Antibody Fv variants against a Lar family protein

The target is a restriction alleviation protein of the Lar family from Acutalibacter, possibly a single domain of it: MVELKSCPFCGGKAVVKTSSNSVDHCGLFSQLHSVSCSKCGATTSKTYKSEFRRDIDGFHVIHDGYEEAATDWNRRATE

The starting Fv, numbered sequentially along each chain, with H: and L: marking its heavy and light residues and target residues left unprefixed, is: VH: DVQLQESGPSLVKPSQTLSLTCSVTGDSISSDDWSWIRKFPGNRLEYMGYVNDEDRAYYNPSLKSRISITRDTSKNQYYLDLNSVTTEDTATYYCANGDLDYWGQGTLVTVSA VL: DIVLTQSPATLSVTPGNSVSLSCRASQSIYTFLHWYQQKSHESPRLLIKYADQLESGIPSRFSGSGSGTDFTLSINSVETEDFGMYFCQQVFGIIHTFGGGTKLEIK

Folding the sequences together gives this model.
Amino acid sequence: MVELKSCPFCGGKAVVKTSSNSVDHCGLFSQLHSVSCSKCGATTSKTYKSEFRRDIDGFHVIHDGYEEAATDWNRRATE
Amino acid sequence: DVQLQESGPSLVKPSQTLSLTCSVTGDSISSDDWSWIRKFPGNRLEYMGYVNDEDRAYYNPSLKSRISITRDTSKNQYYLDLNSVTTEDTATYYCANGDLDYWGQGTLVTVSA
Amino acid sequence: DIVLTQSPATLSVTPGNSVSLSCRASQSIYTFLHWYQQKSHESPRLLIKYADQLESGIPSRFSGSGSGTDFTLSINSVETEDFGMYFCQQVFGIIHTFGGGTKLEIK
Repeated sequence: MVELKSCPFCGGKAVVKTSSNSVDHCGLFSQLHSVSCSKCGATTSKTYKSEFRRDIDGFHVIHDGYEEAATDWNRRATE
Repeated sequence: DVQLQESGPSLVKPSQTLSLTCSVTGDSISSDDWSWIRKFPGNRLEYMGYVNDEDRAYYNPSLKSRISITRDTSKNQYYLDLNSVTTEDTATYYCANGDLDYWGQGTLVTVSA
Repeated sequence: DIVLTQSPATLSVTPGNSVSLSCRASQSIYTFLHWYQQKSHESPRLLIKYADQLESGIPSRFSGSGSGTDFTLSINSVETEDFGMYFCQQVFGIIHTFGGGTKLEIK
């Protein structure tokens, strides 16, 4: 798991927010992610999508949007 | 409002089959997954398995083919059968929907000679 | 099997203080973790879905965080009705296993 850097604006703790659980007609499970500062509310302007397919062995990851959101946040924090 | 209620015997002898019924009201069982969960003395929870909207069932490997979960959409009920019970199967049994956001009240089943 | 380890086993707290409960998975389950509360003689009550999504009707003093293998349930300003058992559950695998629970009790 990618660790989130502190907020570049106030130094507060950053958290990933996950929302919007959806399943399409083909069994694709999707979630949306963003990162925000718990102190000042600064947030990534983009949301990132995770995609999973359910089969007989459980969920299989297609795309990990959670990690993308964390990476994007950390890039902005170093700039 | 979706409501679930477990029914069946409270006492079962070792080596017999434990059979429980979950009656669902307030929604049709045809379009969701339906689960059985049990709570042992000592507060450990075990997910036993579920039956899906295509009548396929999926079981905890710890129960090894002793378990059967079936449904009857015309009665809006689904069922648990657990074969060859022992005293270690003594637990409170819960029915719940697939997302476990609706639970029955639970029924204590004691396995004793 | 995906094993969930909850810690501590028991947590004593004075009402008004805040607490955090830990759940660790034996492999990555991404965000596929739910939290439940169970009070004496009641059925489990779903609090948090998918690591951080608060269920409708659950007080905002409850929150969840984490992804991968490490997850936390936080309760800000514990109230007397919050005492009881707390369970995490993974829903990533085909069989949705539970953690061993944390008992939250009055100090």

All structures and effects on binding described here are computed, and none has been tested by experiment.

What is the net predicted effect on binding when the starting design takes the swaps H:D33S/L:F32Y? H:D33 in CDR-H1 has no lasting contact with the target, while L:F32 in CDR-L1 lies against F29, F52 and F59.

Result: A net loss in predicted binding. The variant cannot be placed on the target reliably. A tyrosine hydroxyl may be unwelcome among these nonpolar rings, though the two swaps cannot be judged separately.

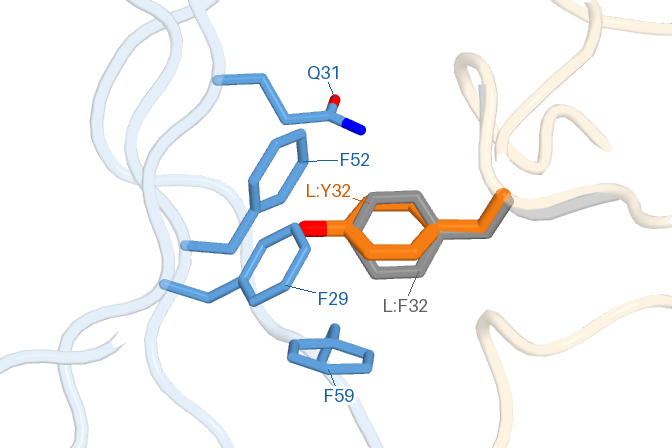
L:F32Y laid onto the starting pose near F29, Q31, F52 and F59, with the old side chain gray, the new one orange and target residues blue. Throughout, dashed lines are the polar contacts of just the one model drawn; some don't hold up in repeat predictions, and the text doesn't count them.

Would H:Y58I be expected to disrupt binding? This CDR-H2 tyrosine only grazes I56, in a target loop.

Result: No, predicted binding looks undisturbed, and the starting design remains the current lead. Isoleucine makes no persistent contact, so the tyrosine's light touch probably contributes little.

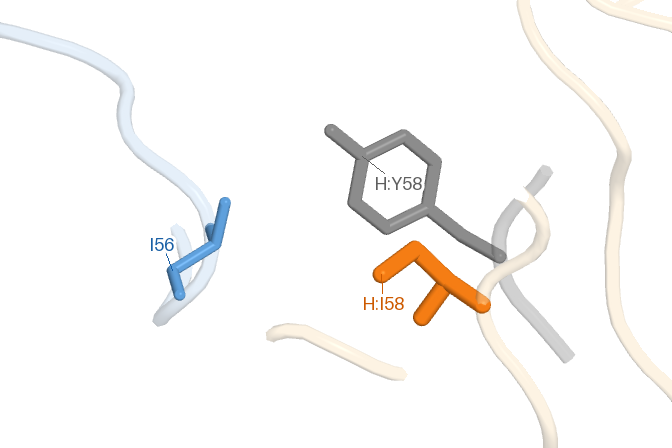
H:Y58I beside target I56.

Is H:D33E/L:F32L favourable or unfavourable in the model? H:D33 has no regular partner, and L:F32 meets the strand residues F29, F52 and F59.

Result: Unfavourable for predicted binding, with no dependable pose. Glutamate keeps the heavy-chain charge, whereas leucine gives up a flat aromatic face. That makes L:F32L the likelier cause, although it is not tested alone.

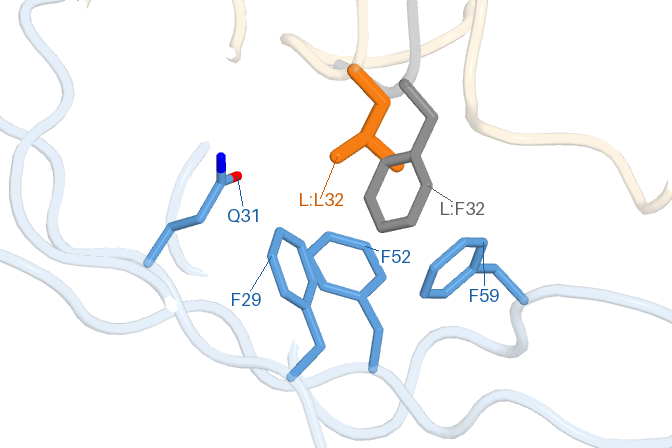
L:F32L with target F29, Q31, F52 and F59.

Does L:Y30H bring about stronger predicted binding than the current lead? L:Y30 in CDR-L1 rests on F52, V61 and D64.

Result: No; modelled binding is about level, and the tyrosine stays. Histidine keeps F52 and V61 while letting go of D64. A smaller ring seems enough to cover the hydrophobic part of this site.

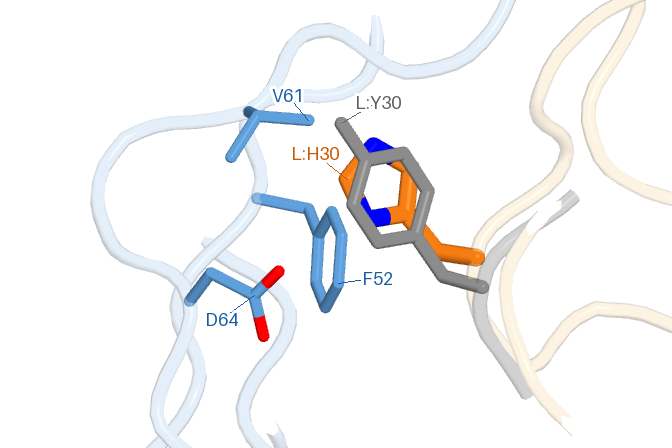
L:Y30H with target F52, V61 and D64.

What does L:Y30T/L:Y50L do to the modelled interaction? It replaces the tyrosine on F52, V61 and D64, along with a CDR-L2 tyrosine that leans on N21 and F29.

Result: It loosens the predicted interaction, and no trustworthy pose emerges. Both replacements are smaller and nonaromatic, so lost packing is a plausible cause, but either swap could be responsible.

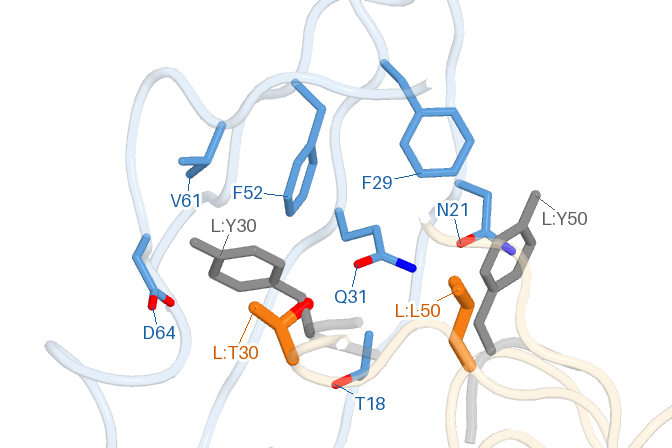
L:Y30T/L:Y50L laid onto the starting pose, near target N21, F29, F52, V61 and D64.

Does L:Y30A help or harm predicted binding? Here the tyrosine against F52, V61 and D64 is the only residue changed.

Result: It harms predicted binding, leaving the pose uncertain. Since histidine is tolerated and alanine is not, the position appears to need a side chain large enough to cover F52 and V61.

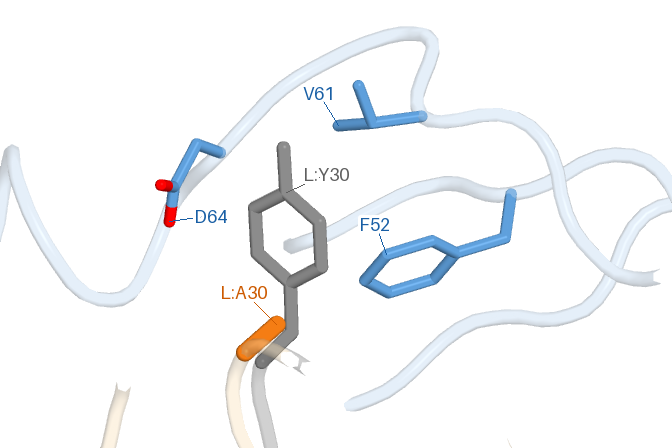
L:Y30A laid onto the starting pose beside target F52, V61 and D64.

What is the net effect on modelled binding of L:G93K? This CDR-L3 glycine just brushes the loop residues D57 and G58.

Result: A net gain in predicted binding, and the variant becomes the current lead. Lysine touches those residues only lightly too, but neighbouring L:I94 gains a backbone-to-backbone hydrogen bond with D57. Replacing flexible glycine may steady CDR-L3 for that pairing. The positive charge may also suit the acidic D57, although no salt bridge appears.

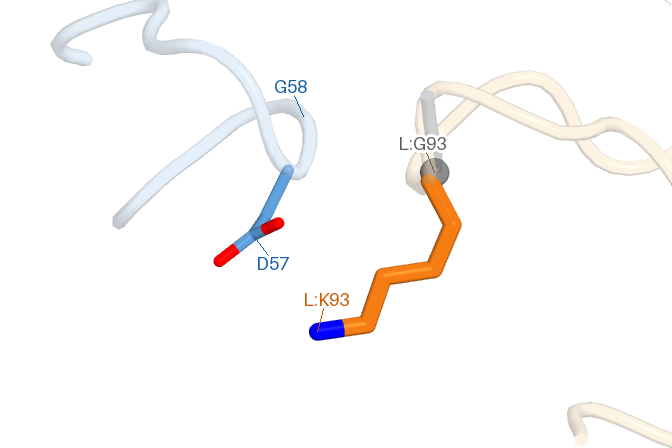
L:G93K beside target D57 and G58.

Would L:I94H disrupt binding in the model? L:I94 presses on I56 and D57 and hydrogen-bonds to D57 through their backbones.

Result: No, predicted binding is essentially unchanged, and the swap is not kept. Histidine preserves the backbone bond and the D57 contact but leaves I56. Elsewhere, H:Y50 bonds to the I56 backbone, H:Y58 reaches D57 and L:F92 reaches V61, while L:D52 stops packing against T18. These changes may roughly cancel.

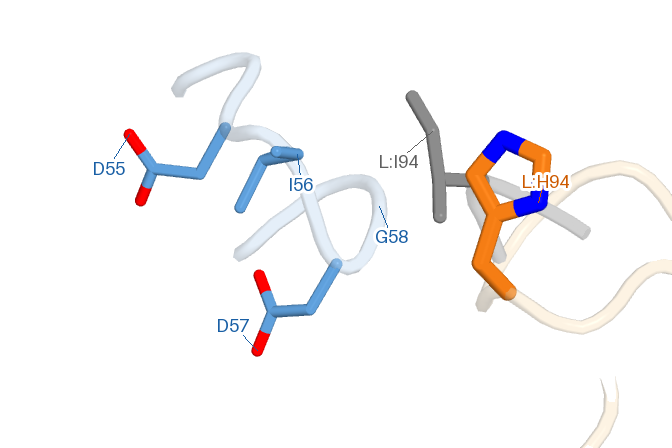
L:I94H along the target stretch from D55 to G58.

Is L:Y50W favourable or unfavourable for predicted binding? The CDR-L2 tyrosine sits against N21 and F29.

Result: Unfavourable, by prediction. Tryptophan holds on to F29 but loses N21, and nearby L:D52 no longer packs against T18. The bulkier ring probably fits this strand surface less well, so being aromatic is not sufficient.

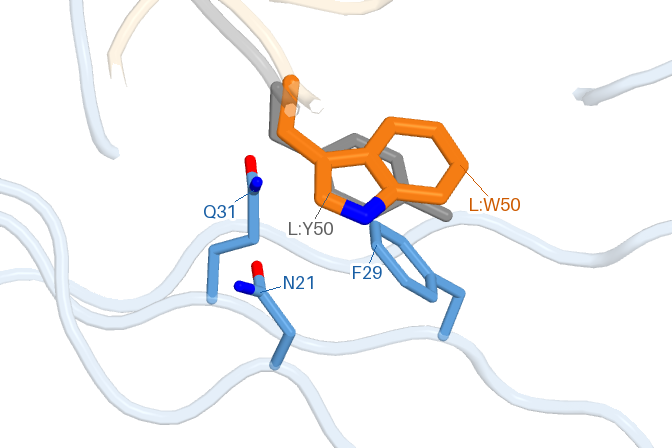
L:Y50W with target N21, F29 and Q31.

Does L:T31A give stronger computed binding than the current lead? L:T31 in CDR-L1 hydrogen-bonds to Q31 and touches the helix residue Y66.

Result: Yes, stronger binding is predicted, and the swap joins L:G93K in the current lead. The pose shifts. Alanine nestles against T18 and bonds to Q31 through its own backbone, L:Y30 gains a hydrogen bond to D64 and contact with Y66, and L:S28 meets M1. In exchange, L:D52 loses its packing and hydrogen bond with T18, and L:Q53 loses its bond to N21. The smaller side chain may let CDR-L1 seat more closely, outweighing those losses.

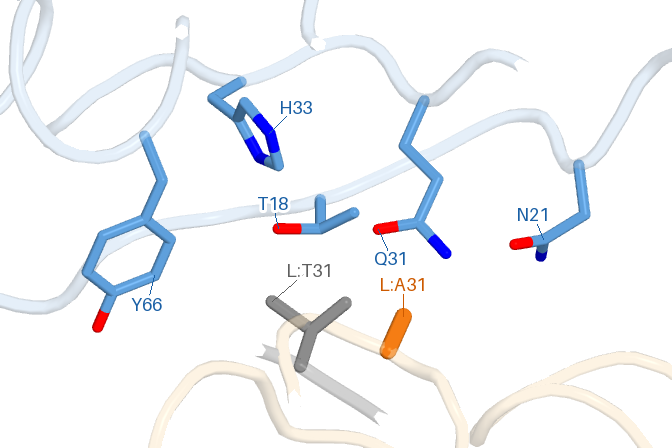
L:T31A with target T18, N21, Q31, H33 and Y66.

What does H:Y58N do to the predicted interaction? In the current lead, H:Y58 rests against I56.

Result: Nothing notable; the modelled interaction holds, and the tyrosine is retained. Asparagine only skims I56 and D57, while L:I94 picks up contact with I56, perhaps compensating for the missing ring.

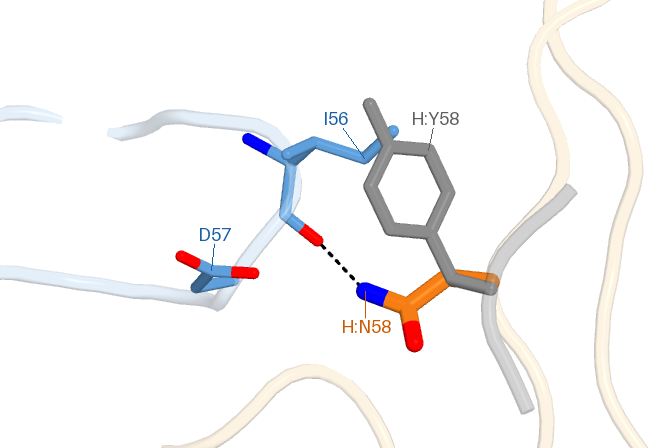
H:Y58N beside target I56 and D57.

Does H:Y58M help or harm modelled binding? It puts a flexible, nonpolar side chain in place of the same tyrosine on I56.

Result: Neither, really, in the prediction, so the current lead stands. Methionine lies against I56 and D57, and L:K93 gains a hydrogen bond to the F59 backbone. With isoleucine and asparagine also neutral, this position seems to tolerate varied chemistry, and added contacts need not mean a gain.

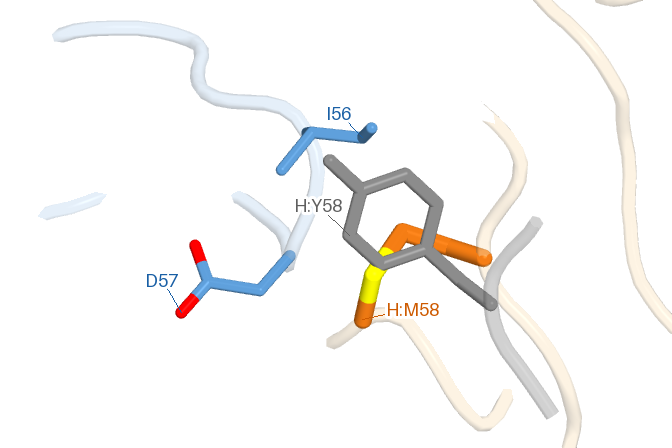
H:Y58M beside target I56 and D57.

What is the net predicted effect of L:Y30V/L:A31L? L:Y30 now spans F52, V61, D64 and Y66, with a hydrogen bond to D64. L:A31 sits against T18, its backbone bonded to Q31.

Result: A large net loss in predicted binding, with no credible pose. Valine removes the ring where alanine already fared poorly, and leucine adds bulk where trimming was beneficial. Both could contribute, in unknown shares.

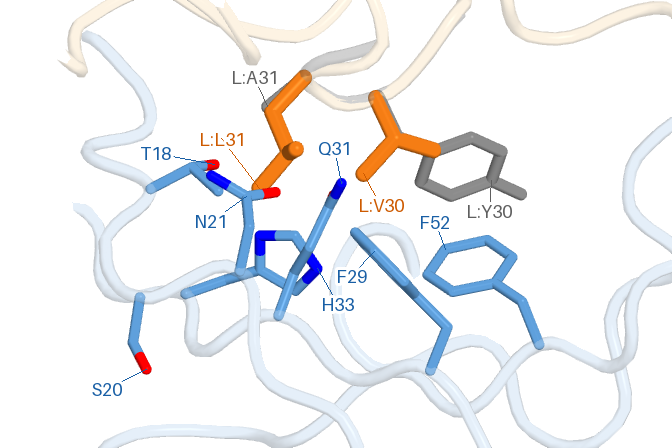
L:Y30V/L:A31L laid onto the current lead's pose, with target residues including T18, F29, Q31 and F52.

Would H:D33M/L:Y30F be expected to disrupt binding? H:D33 now makes glancing contact with R54, and L:Y30 covers F52, V61, D64 and Y66 while hydrogen-bonding to D64.

Result: No, predicted binding looks undisturbed, and neither swap is adopted. Methionine likewise grazes R54. Phenylalanine keeps the tyrosine's packing without the hydrogen bond, which suggests the ring matters more than the hydroxyl. The apparent tolerance at H:D33 also points toward L:F32 as the sensitive site in the earlier paired swaps.

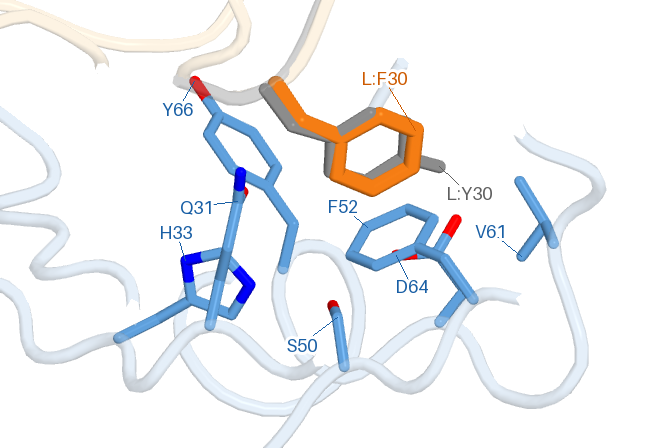
L:Y30F with target residues including F52, V61, D64 and Y66.

Is H:A57T/L:I94M favourable or unfavourable in the model? H:A57 in CDR-H2 has no consistent target contact, and L:I94 lies against D57, sharing a backbone hydrogen bond with it.

Result: Favourable for predicted binding, and both swaps enter the current lead. Threonine lightly touches I56, and methionine keeps the isoleucine's contacts. H:Y58 reaches D57, and L:K93 bonds to the F59 backbone. The pair may improve the fit around the target loop, but each added neighbour contact has also appeared in a neutral variant. The contacts therefore do not fully explain the gain, and neither swap can be credited alone.

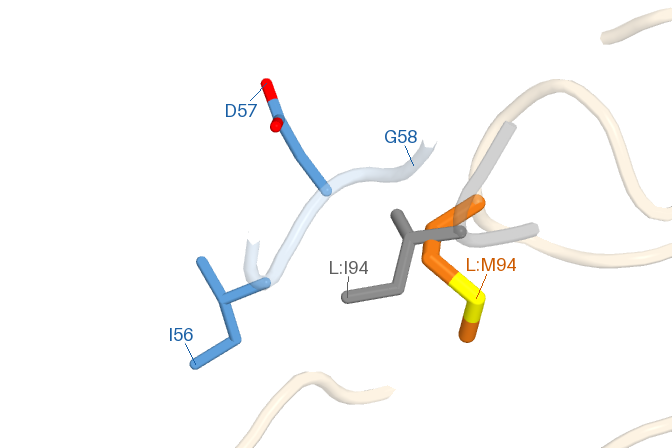
L:I94M with target I56, D57 and G58.

Does H:D55G bring about stronger predicted binding? This CDR-H2 aspartate has no stable contact with the target.

Result: No; computed binding matches the current lead, which is kept. Glycine has no steady partner either, and L:Y30 gives up a contact with M1 at no evident cost. The position probably lies outside the working interface.

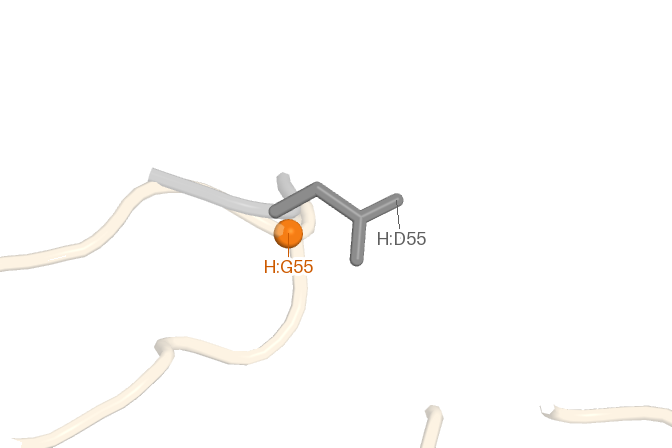
H:D55G, with no target residue near enough to be drawn.

What does H:Y50L do to the modelled interaction? H:Y50 in CDR-H2 packs against I56 and hydrogen-bonds to its backbone.

Result: It loosens the predicted interaction. Leucine makes no lasting contact. Although L:M94 reaches I56, H:Y58 leaves D57, L:Y30 leaves M1 and L:K93 loses its bond to F59. The tyrosine probably anchors the target loop with its ring and hydroxyl, and leucine offers neither the reach nor a bonding group.

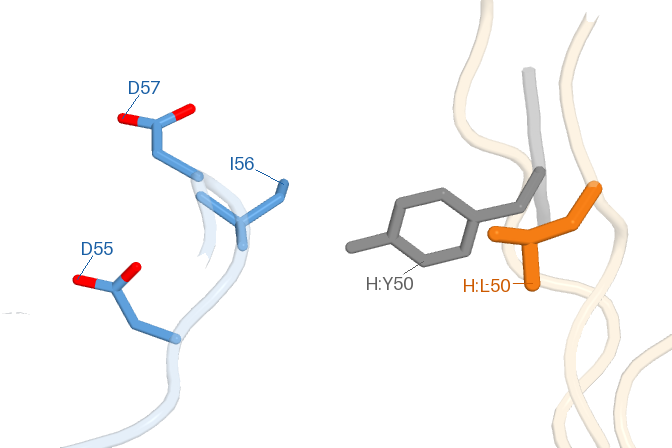
H:Y50L near target D55, I56 and D57.

Does L:Y30N/L:Y50I help or harm predicted binding? L:Y30 contacts M1, F52, V61, D64 and Y66 and hydrogen-bonds to D64, while L:Y50 lies on S20 and F29.

Result: It harms predicted binding severely, and no reliable pose is found. As with L:Y30T/L:Y50L, removing both rings probably strips cover from the target's hydrophobic strand residues, though the separate costs are unknown.

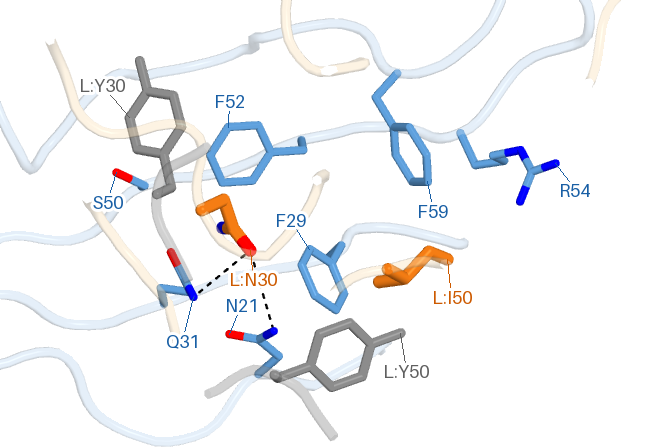
L:Y30N/L:Y50I with target residues including N21, F29, F52 and F59.

The best design overall carries H:A57T/L:T31A/L:G93K/L:I94M. It is predicted to bind far better than the starting design, with moderate confidence in the modelled interface.

Its sequence is: VH: DVQLQESGPSLVKPSQTLSLTCSVTGDSISSDDWSWIRKFPGNRLEYMGYVNDEDRTYYNPSLKSRISITRDTSKNQYYLDLNSVTTEDTATYYCANGDLDYWGQGTLVTVSA VL: DIVLTQSPATLSVTPGNSVSLSCRASQSIYAFLHWYQQKSHESPRLLIKYADQLESGIPSRFSGSGSGTDFTLSINSVETEDFGMYFCQQVFKMIHTFGGGTKLEIK

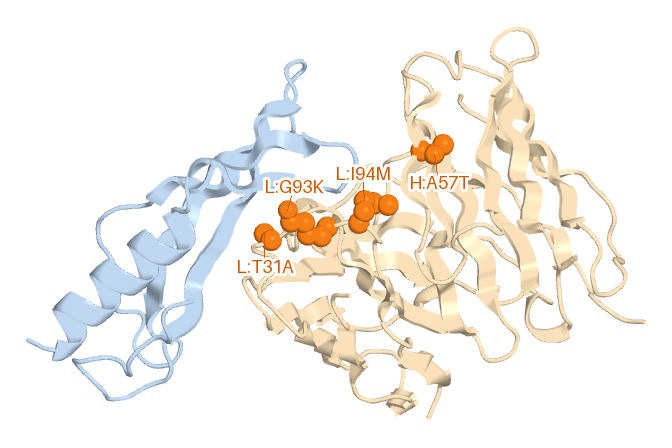
The final complex, with the target pale blue, the binder pale orange and the side chains that differ from the start shown as orange spheres.

What does this target want from a binder? The predictions favour light-chain aromatic rings over the strand residues F29, F52, F59 and V61. At L:30, tyrosine, histidine and phenylalanine all serve. L:F32 is best left alone, though that evidence comes from paired swaps, and L:50 prefers tyrosine to tryptophan. L:F92, never varied, also covers this patch and pairs with the F59 backbone. Next to these rings, L:31 does better with alanine than threonine, fitting against T18 and reaching Q31 through its backbone.

Around the loop from I56 to G58, the models favour lysine over glycine at L:93, backbone pairing between L:94 and D57, and tyrosine at H:50 to hold I56. Methionine at L:94 and threonine at H:57 are supported only as a pair. A salt bridge from H:D99 to R54 and hydrogen bonds from L:Q53 to S20 and from L:S67 to V16 and T18 appear in the final model, but their importance is untested.

The predictions argue against small nonaromatic residues at L:30, leucine at H:50 and, less certainly, bulk at L:31 or aliphatic residues at L:50. The swaps tried at H:55 and H:58 offer no predicted gain.